Side-chain swaps in a minibinder for a Leptospira protein

The target, a predicted sensory transduction regulatory protein from Leptospira: MKDILIVEDNAIVAIHLRMFLEINGYKVVGKFAKGLEAISFIESRIPDLILMDIMLDDEINGIDIVRMIRAFTQVPVIFMSALTDQETFDQLEKLSNIKLAKKPFVEDTLLQMIQSVTNS

The starting binder, 92 residues long: MNVFEKLKEYAEKYKDNPIIYKIYKKQLKELKELDEEYKLSPRILEYIEEFVDAIVEALKDKLSEEELKEDEIYAEGIIKSLKKIAAKENSQ

In silico complex, binder last:
């Protein structure tokens, strides 16, 4: 069973993701709306995958979080975003071991992406 | 207070806002149909309680139609997932 962390500030989206993952046999080990809380959790327990919203209602965004955790882990990250401008793509290209999923997510597409990065 | 009474209360609170009222009434209808069709486990009831709390929080302040549409899409997904879980548990 693979351990997945959710970082998402919309409570409806976060609950939907948790239910979707649990139905498909994944374990949700944490749900965080705040970037610093998520980083603190990851420092203590590295999950098998992080589902990360790029746009968080917080001082740091999802890209900032991944940039910071790359100092100590290469855990796969699937970013979720409704908007994909060139500046965002340029920032993502500088990060290792990431994928991008469009919001709102399509369940089968997201599941295939999760399976591709959690294969072990 | 159970989740149905909470939804009824908030629907009445927003009766003069037709967009928000309609969202609350829709969720109340969907969850009542779920409860009538299936025997709901404690796990499912916990999901439902969290879902209702999230809707109340999301709709608490005035929202744009775009923000409300996104919330509706995810709410529909949650109802669909609840039905899948309930059907699986009731078939065992």
């Amino acid at each position: 069973m693979k351990d997945i962390l959710i970082v998402e500030d919309n409570a409806i989206v976060a609950i939907h993701l948790r239910m979707f993952l649990e139905i498909n046999g994944y374990k949700v080990v944490g749900k965080f709306a705040k970037g610093l809380e998520a980083i603190s959790f990851i420092e203590s327990r590295i999950p098998d995958l992080i589902l990360m919203d790029i746009m968080l209602d917080d001082e740091i965004n999802g890209i900032d979080i991944v940039r910071m955790i790359r100092a100590f882990t290469q855990v796969p990250v699937i970013f979720m975003s409704a908007l994909t401008d060139q500046e965002t793509f340029d920032q993502l290209e500088k990060l290792s071991n990431i994928k991008l999923a469009k919001k709102p997510f399509v369940e089968d597409t997201l599941l295939q992406m999760i399976q591709s990065v959690t294969n072990s | 207070m159970n989740v149905f009474e909470k939804l009824k209360e908030y629907a009445e609170k927003y009766k003069d806002n037709p967009i928000i009222y309609k969202i609350y009434k829709k969720q109340l209808k969907e969850l009542k149909e779920l409860d009538e069709e299936y025997k709901l486990s404690p796990r499912i009831l916990e999901y439902i309680e969290e879902f209702v709390d999230a809707i109340v929080e999301a709709l608490k302040d005035k929202l744009s139609e775009e923000e409300l549409k996104e919330d509706e899409i995810y709410a529909e997904g949650i109802i669909k997932s609840l039905k899948k879980i309930a059907a699986k548990e009731n078939s065992q």

The site is a largely helical patch of the target, with nonpolar Ile12, Met19 and Ile23 alongside His16, Arg18 and Glu22. The binder meets it with helices 3 and 4. All structures and binding effects here are computed, and however plausible, none has been measured. Every swap is in the binder, and each trial is compared with the running best, initially the starting design.

What does Phe51Val do in helix 3? The variant is predicted to bind worse. Both side chains only graze target Ile15. Elsewhere, binder Ala54 and Tyr74 lose some packing while Ser81 gains hydrogen bonds, so the smaller residue may act indirectly, by shifting the helices.

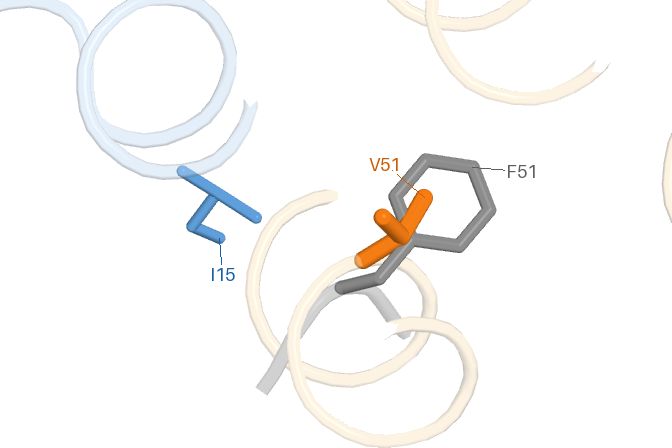
Phe51Val beside target Ile15, with the old side chain gray, the new one orange and target residues blue. In every panel, a dashed line is a polar contact in that particular model; the discussion ignores those that don't recur across predictions.

How does Leu82Met fare in helix 4? Predicted binding is about the same, and the swap is not kept. Methionine rests against target Met19 as leucine does, plausibly because both are long and nonpolar.

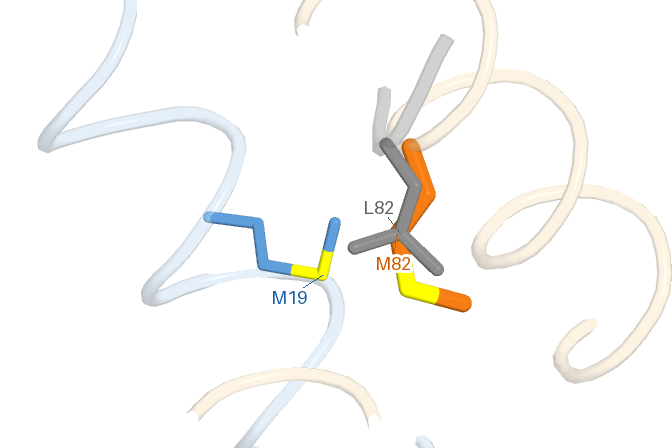
Leu82Met with target Met19.

What follows from Glu50Asp + Ala54Gln + Ile78Lys? This design is predicted to bind far worse, and cannot be placed reliably on the target. Originally, Glu50 forms a salt bridge with target Arg18, Ala54 lies against target Ala11 and Ile12, and Ile78 against target His16 and Met19. Larger polar groups may suit those nonpolar contacts poorly, but no single swap can be blamed.

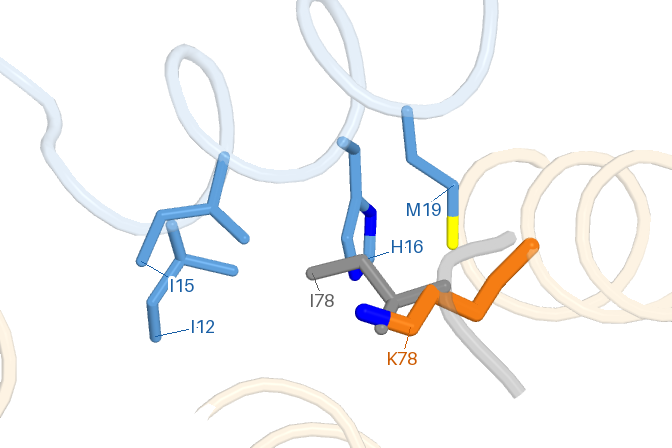
Ile78Lys with target Ile12, Ile15, His16 and Met19.

And Tyr47Arg + Leu82Val + Ile85Thr? The model again predicts far worse binding, with no dependable pose. Tyr47 had covered target Arg18 and Met19 and hydrogen-bonded to Glu22, while Leu82 and Ile85 met target Met19 and Ile23. Together the swaps probably strip away too much nonpolar surface.

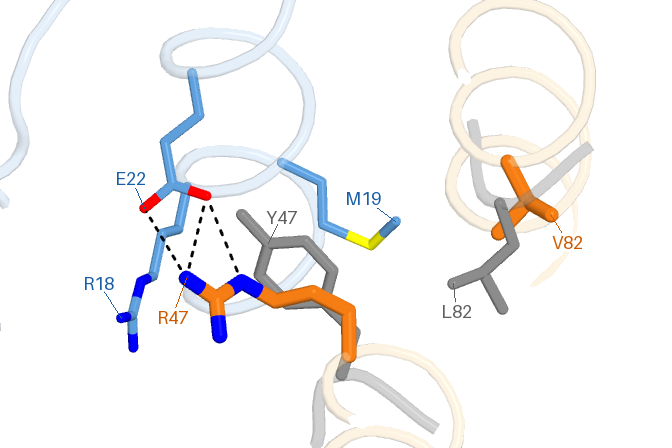
Tyr47Arg and Leu82Val with target Arg18, Met19 and Glu22.

What happens with Leu82Arg alone? It is predicted to bind far worse, and its position on the target is uncertain. Since leucine and methionine both serve here, the likely problem is a charge pressed against nonpolar target Met19.

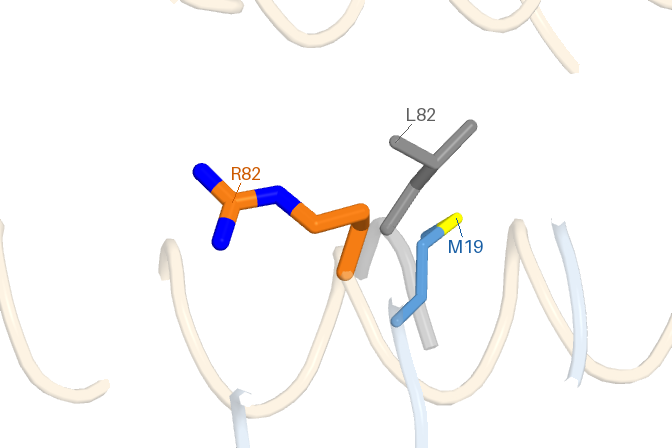
Leu82Arg, laid onto the earlier design's pose, with target Met19.

How does Glu50Leu + Ser81Lys + Leu82Gln compare? Far worse binding is predicted, without a trustworthy pose. Leu50 cannot form the salt bridge to target Arg18, Lys81 puts a charge where serine skimmed target Met19, Ile23 and Glu107, and Gln82 makes another neighbor of Met19 polar. That last change echoes Leu82Arg, though it is not isolated.

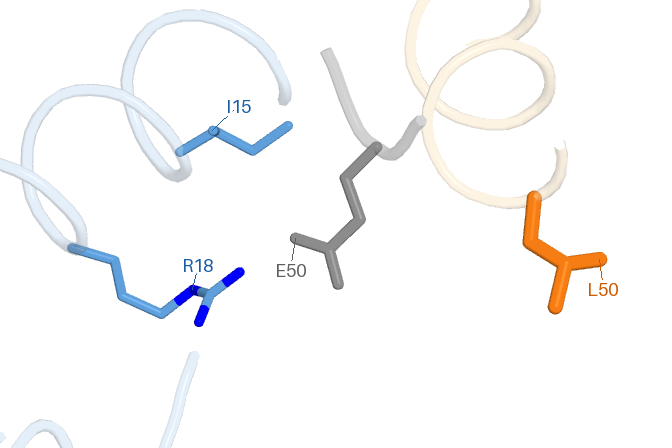
Glu50Leu, laid onto the earlier design's pose, with target Ile15 and Arg18.

What about Glu70Leu in helix 4? Predicted binding is essentially unchanged, so the starting design stays. Glutamate only brushes target Lys103, whereas leucine reaches target Pro104, and binder Glu50 gains a salt bridge to target Lys31. Added contacts need not bring a net gain.

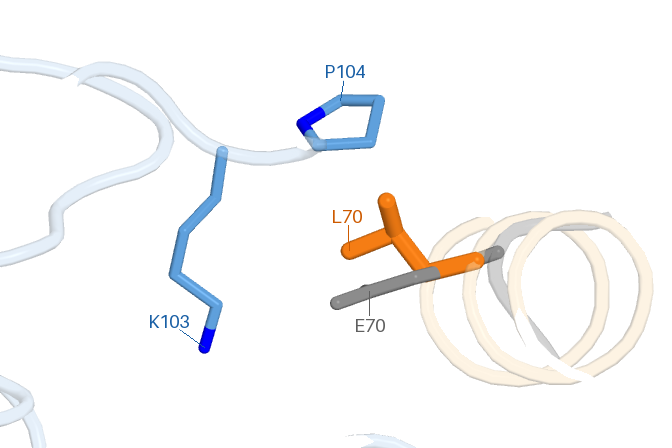
Glu70Leu with target Lys103 and Pro104.

What does Lys80Arg do, also in helix 4? It is predicted to bind far better and becomes the running best. Neither side chain holds a steady contact with the target. Elsewhere, binder Arg43 and Tyr47 now meet target Ile23, Ala54 shifts from target Ile12 to Ile15, and Tyr74 leaves target His16 and Phe105. The effect appears indirect, and the contacts do not explain its size.

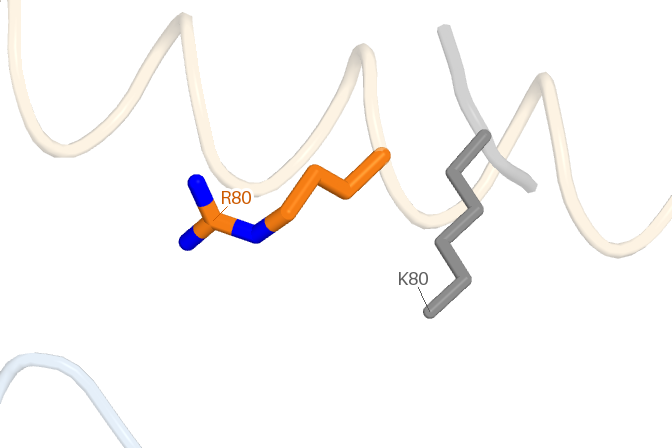
Lys80Arg, with no target residue near enough to draw.

Where does Glu70Phe + Asp71Asn + Ile78Val lead? The result is predicted to bind worse. Phe70 gains packing on target Val13 and Lys103, Asn71 keeps the hydrogen bond to target Asn10, and Val78 trades target Ile12 for Met19. The recently gained contacts with target Ile23 and Ile15 disappear, but the cause cannot be assigned to one swap.

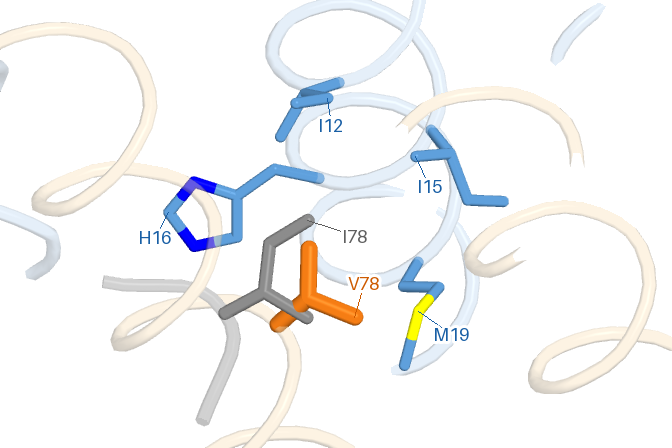
Ile78Val with target Ile12, Ile15, His16 and Met19.

What comes of Ala58Met + Tyr74Ile + Ser81Thr? The prediction is far worse binding. Met58 still touches target Ile12, and Thr81 retains the hydrogen bonds to target His16 and Glu107 while adding packing. Ile74 keeps target Ile12 and Val13 but misses Asn10 and Pro104, which tyrosine reaches. Losing the broad ring is a plausible cause, though untested alone.

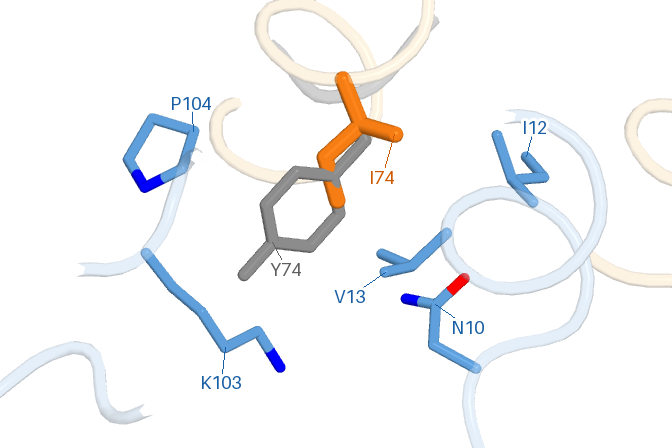
Tyr74Ile with target Asn10, Ile12, Val13, Lys103 and Pro104.

And Phe51Ile + Ile55Met + Asp71Thr? This set is predicted to bind worse. Ile51 remains at the fringe, and Thr71 loses the hydrogen bond to target Asn10. Binder positions 55, 58, 71 and 74 all loosen or lose their hold on target Ile12, suggesting that the cluster around it matters.

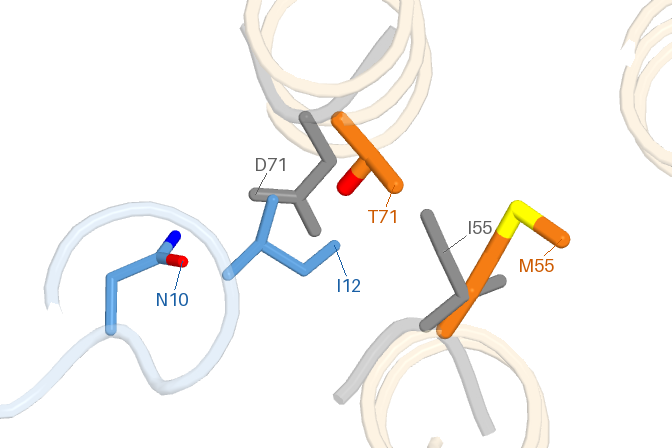
Asp71Thr and Ile55Met with target Asn10 and Ile12.

How does Arg43Phe fare in helix 3? It is predicted to bind far worse. Arginine lies against target Ile23, but phenylalanine finds no lasting contact. Binder Tyr47 also leaves Ile23, and Tyr74 exchanges target Asn10 for His16. The ring may unsettle how the binder sits, despite being more hydrophobic.

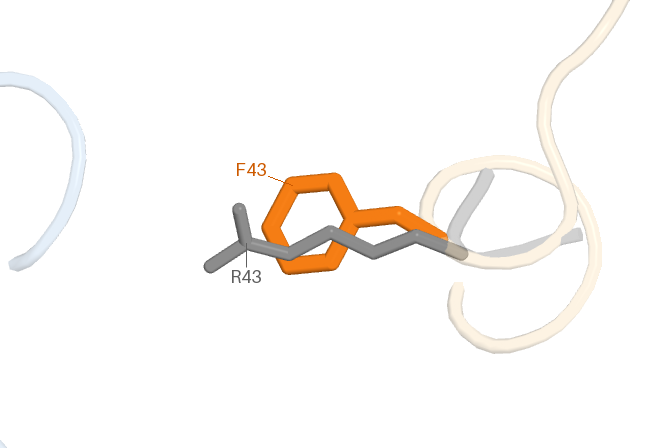
Arg43Phe, with the old binder laid onto the new pose and no target residue near enough to draw.

What does Ile85Val change in helix 4? Predicted binding stays about level, and isoleucine is retained. Valine gives up target Met19 but keeps Ile23, which suggests that a shorter nonpolar side chain is enough here.

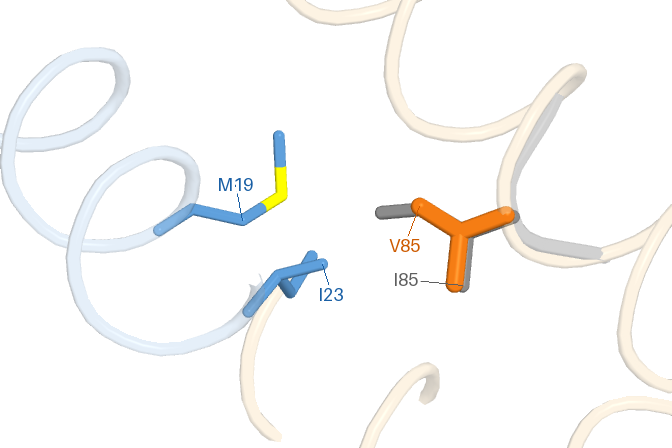
Ile85Val with target Met19 and Ile23.

What is the effect of Glu50Leu + Ile78Val + Ser81Leu? The design is predicted to bind better, and all three swaps enter the running best. Leu50 keeps target Ile15 but gives up the Arg18 salt bridge, and Val78 meets target His16 and Met19. Leu81 replaces hydrogen bonds to target His16 and Glu107 with packing across His16, Met19, Phe20 and Ile23, while binder Arg43 and Tyr47 release Ile23. Covering this mostly nonpolar patch may outweigh the lost polar bonds, although the credit is shared. Glu50Leu and Ile78Val each appeared in a losing combination, so a group's outcome does not judge every member.

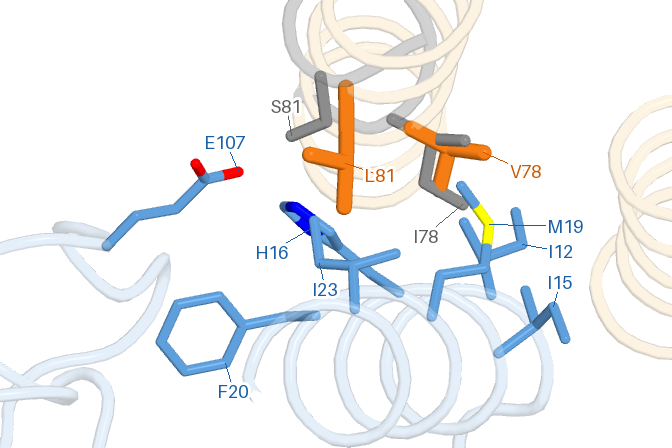
Ser81Leu and Ile78Val with target Ile12, Ile15, His16, Met19, Phe20, Ile23 and Glu107.

What about Glu9Phe + Leu59Phe + Asp71Asn? Binding is predicted to be worse. Phe9, in helix 1, has no stable target contact, Phe59 only skims target Ile12, and Asn71 preserves aspartate's contacts. Binder Tyr74 loses target Asn10 and Leu81 loses target Ile23, perhaps because the added rings disturb the fold.

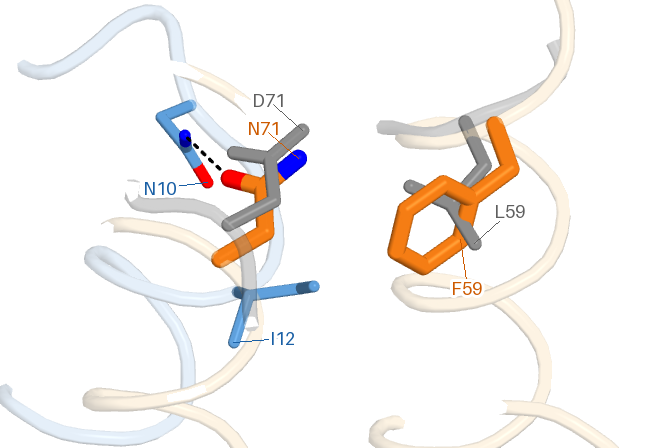
Asp71Asn and Leu59Phe with target Asn10 and Ile12.

How does Ala58Val + Asp71Asn + Gly77Ser compare? Predicted binding is much the same, and the swaps are not kept. Val58 adds target Ala11 as binder Glu57 loses it. Asn71 still hydrogen-bonds to target Asn10 but leaves Ile12, and Ser77, like glycine, just grazes target His16. The small changes may cancel.

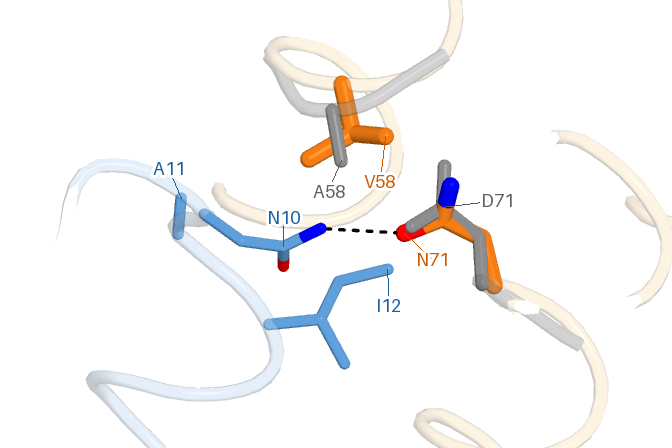
Ala58Val and Asp71Asn with target Asn10, Ala11 and Ile12.

The best design overall carries Glu50Leu + Ile78Val + Lys80Arg + Ser81Leu. It has a confidently modelled interface and is predicted to bind far better than the start.

Its sequence: MNVFEKLKEYAEKYKDNPIIYKIYKKQLKELKELDEEYKLSPRILEYIELFVDAIVEALKDKLSEEELKEDEIYAEGVIRLLKKIAAKENSQ

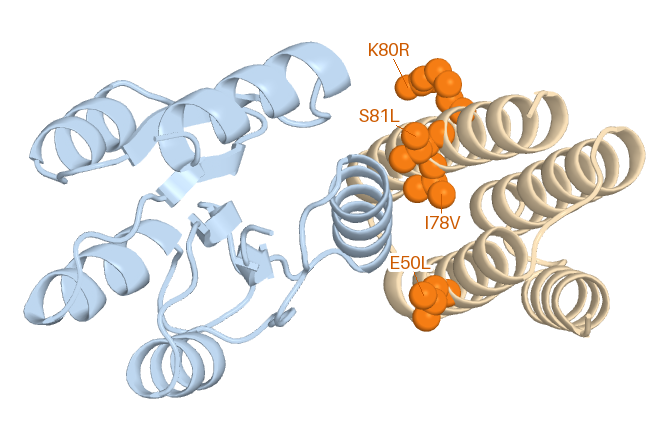
The final complex, with the target pale blue, the binder pale orange and side chains that differ from the start as orange spheres.

For this target, the predictions favor nonpolar cover along its helix. Binder Leu50, Ala54, Ile55 and Ala58 cover target Ala11, Ile12 and Ile15, while Val78, Leu81, Leu82 and Ile85 cover the stretch from target His16 to Ile23. Position 82 accepts leucine or methionine, and 85 isoleucine or valine. Broad rings appear useful at Tyr47, beside target Met19 and Glu22, and at Tyr74, spanning target Asn10 to Val13 and Pro104.

Polar partners complete the interface: binder 71 needs a group such as aspartate or asparagine to reach target Asn10, and binder Lys84 pairs with target Glu107. Arg80, Arg43 and Phe51 are favored despite little direct contact in the final design. The predictions argue against charge at 82, phenylalanine at 43 and valine at 51 and, less certainly, against polar side chains at the other nonpolar contacts.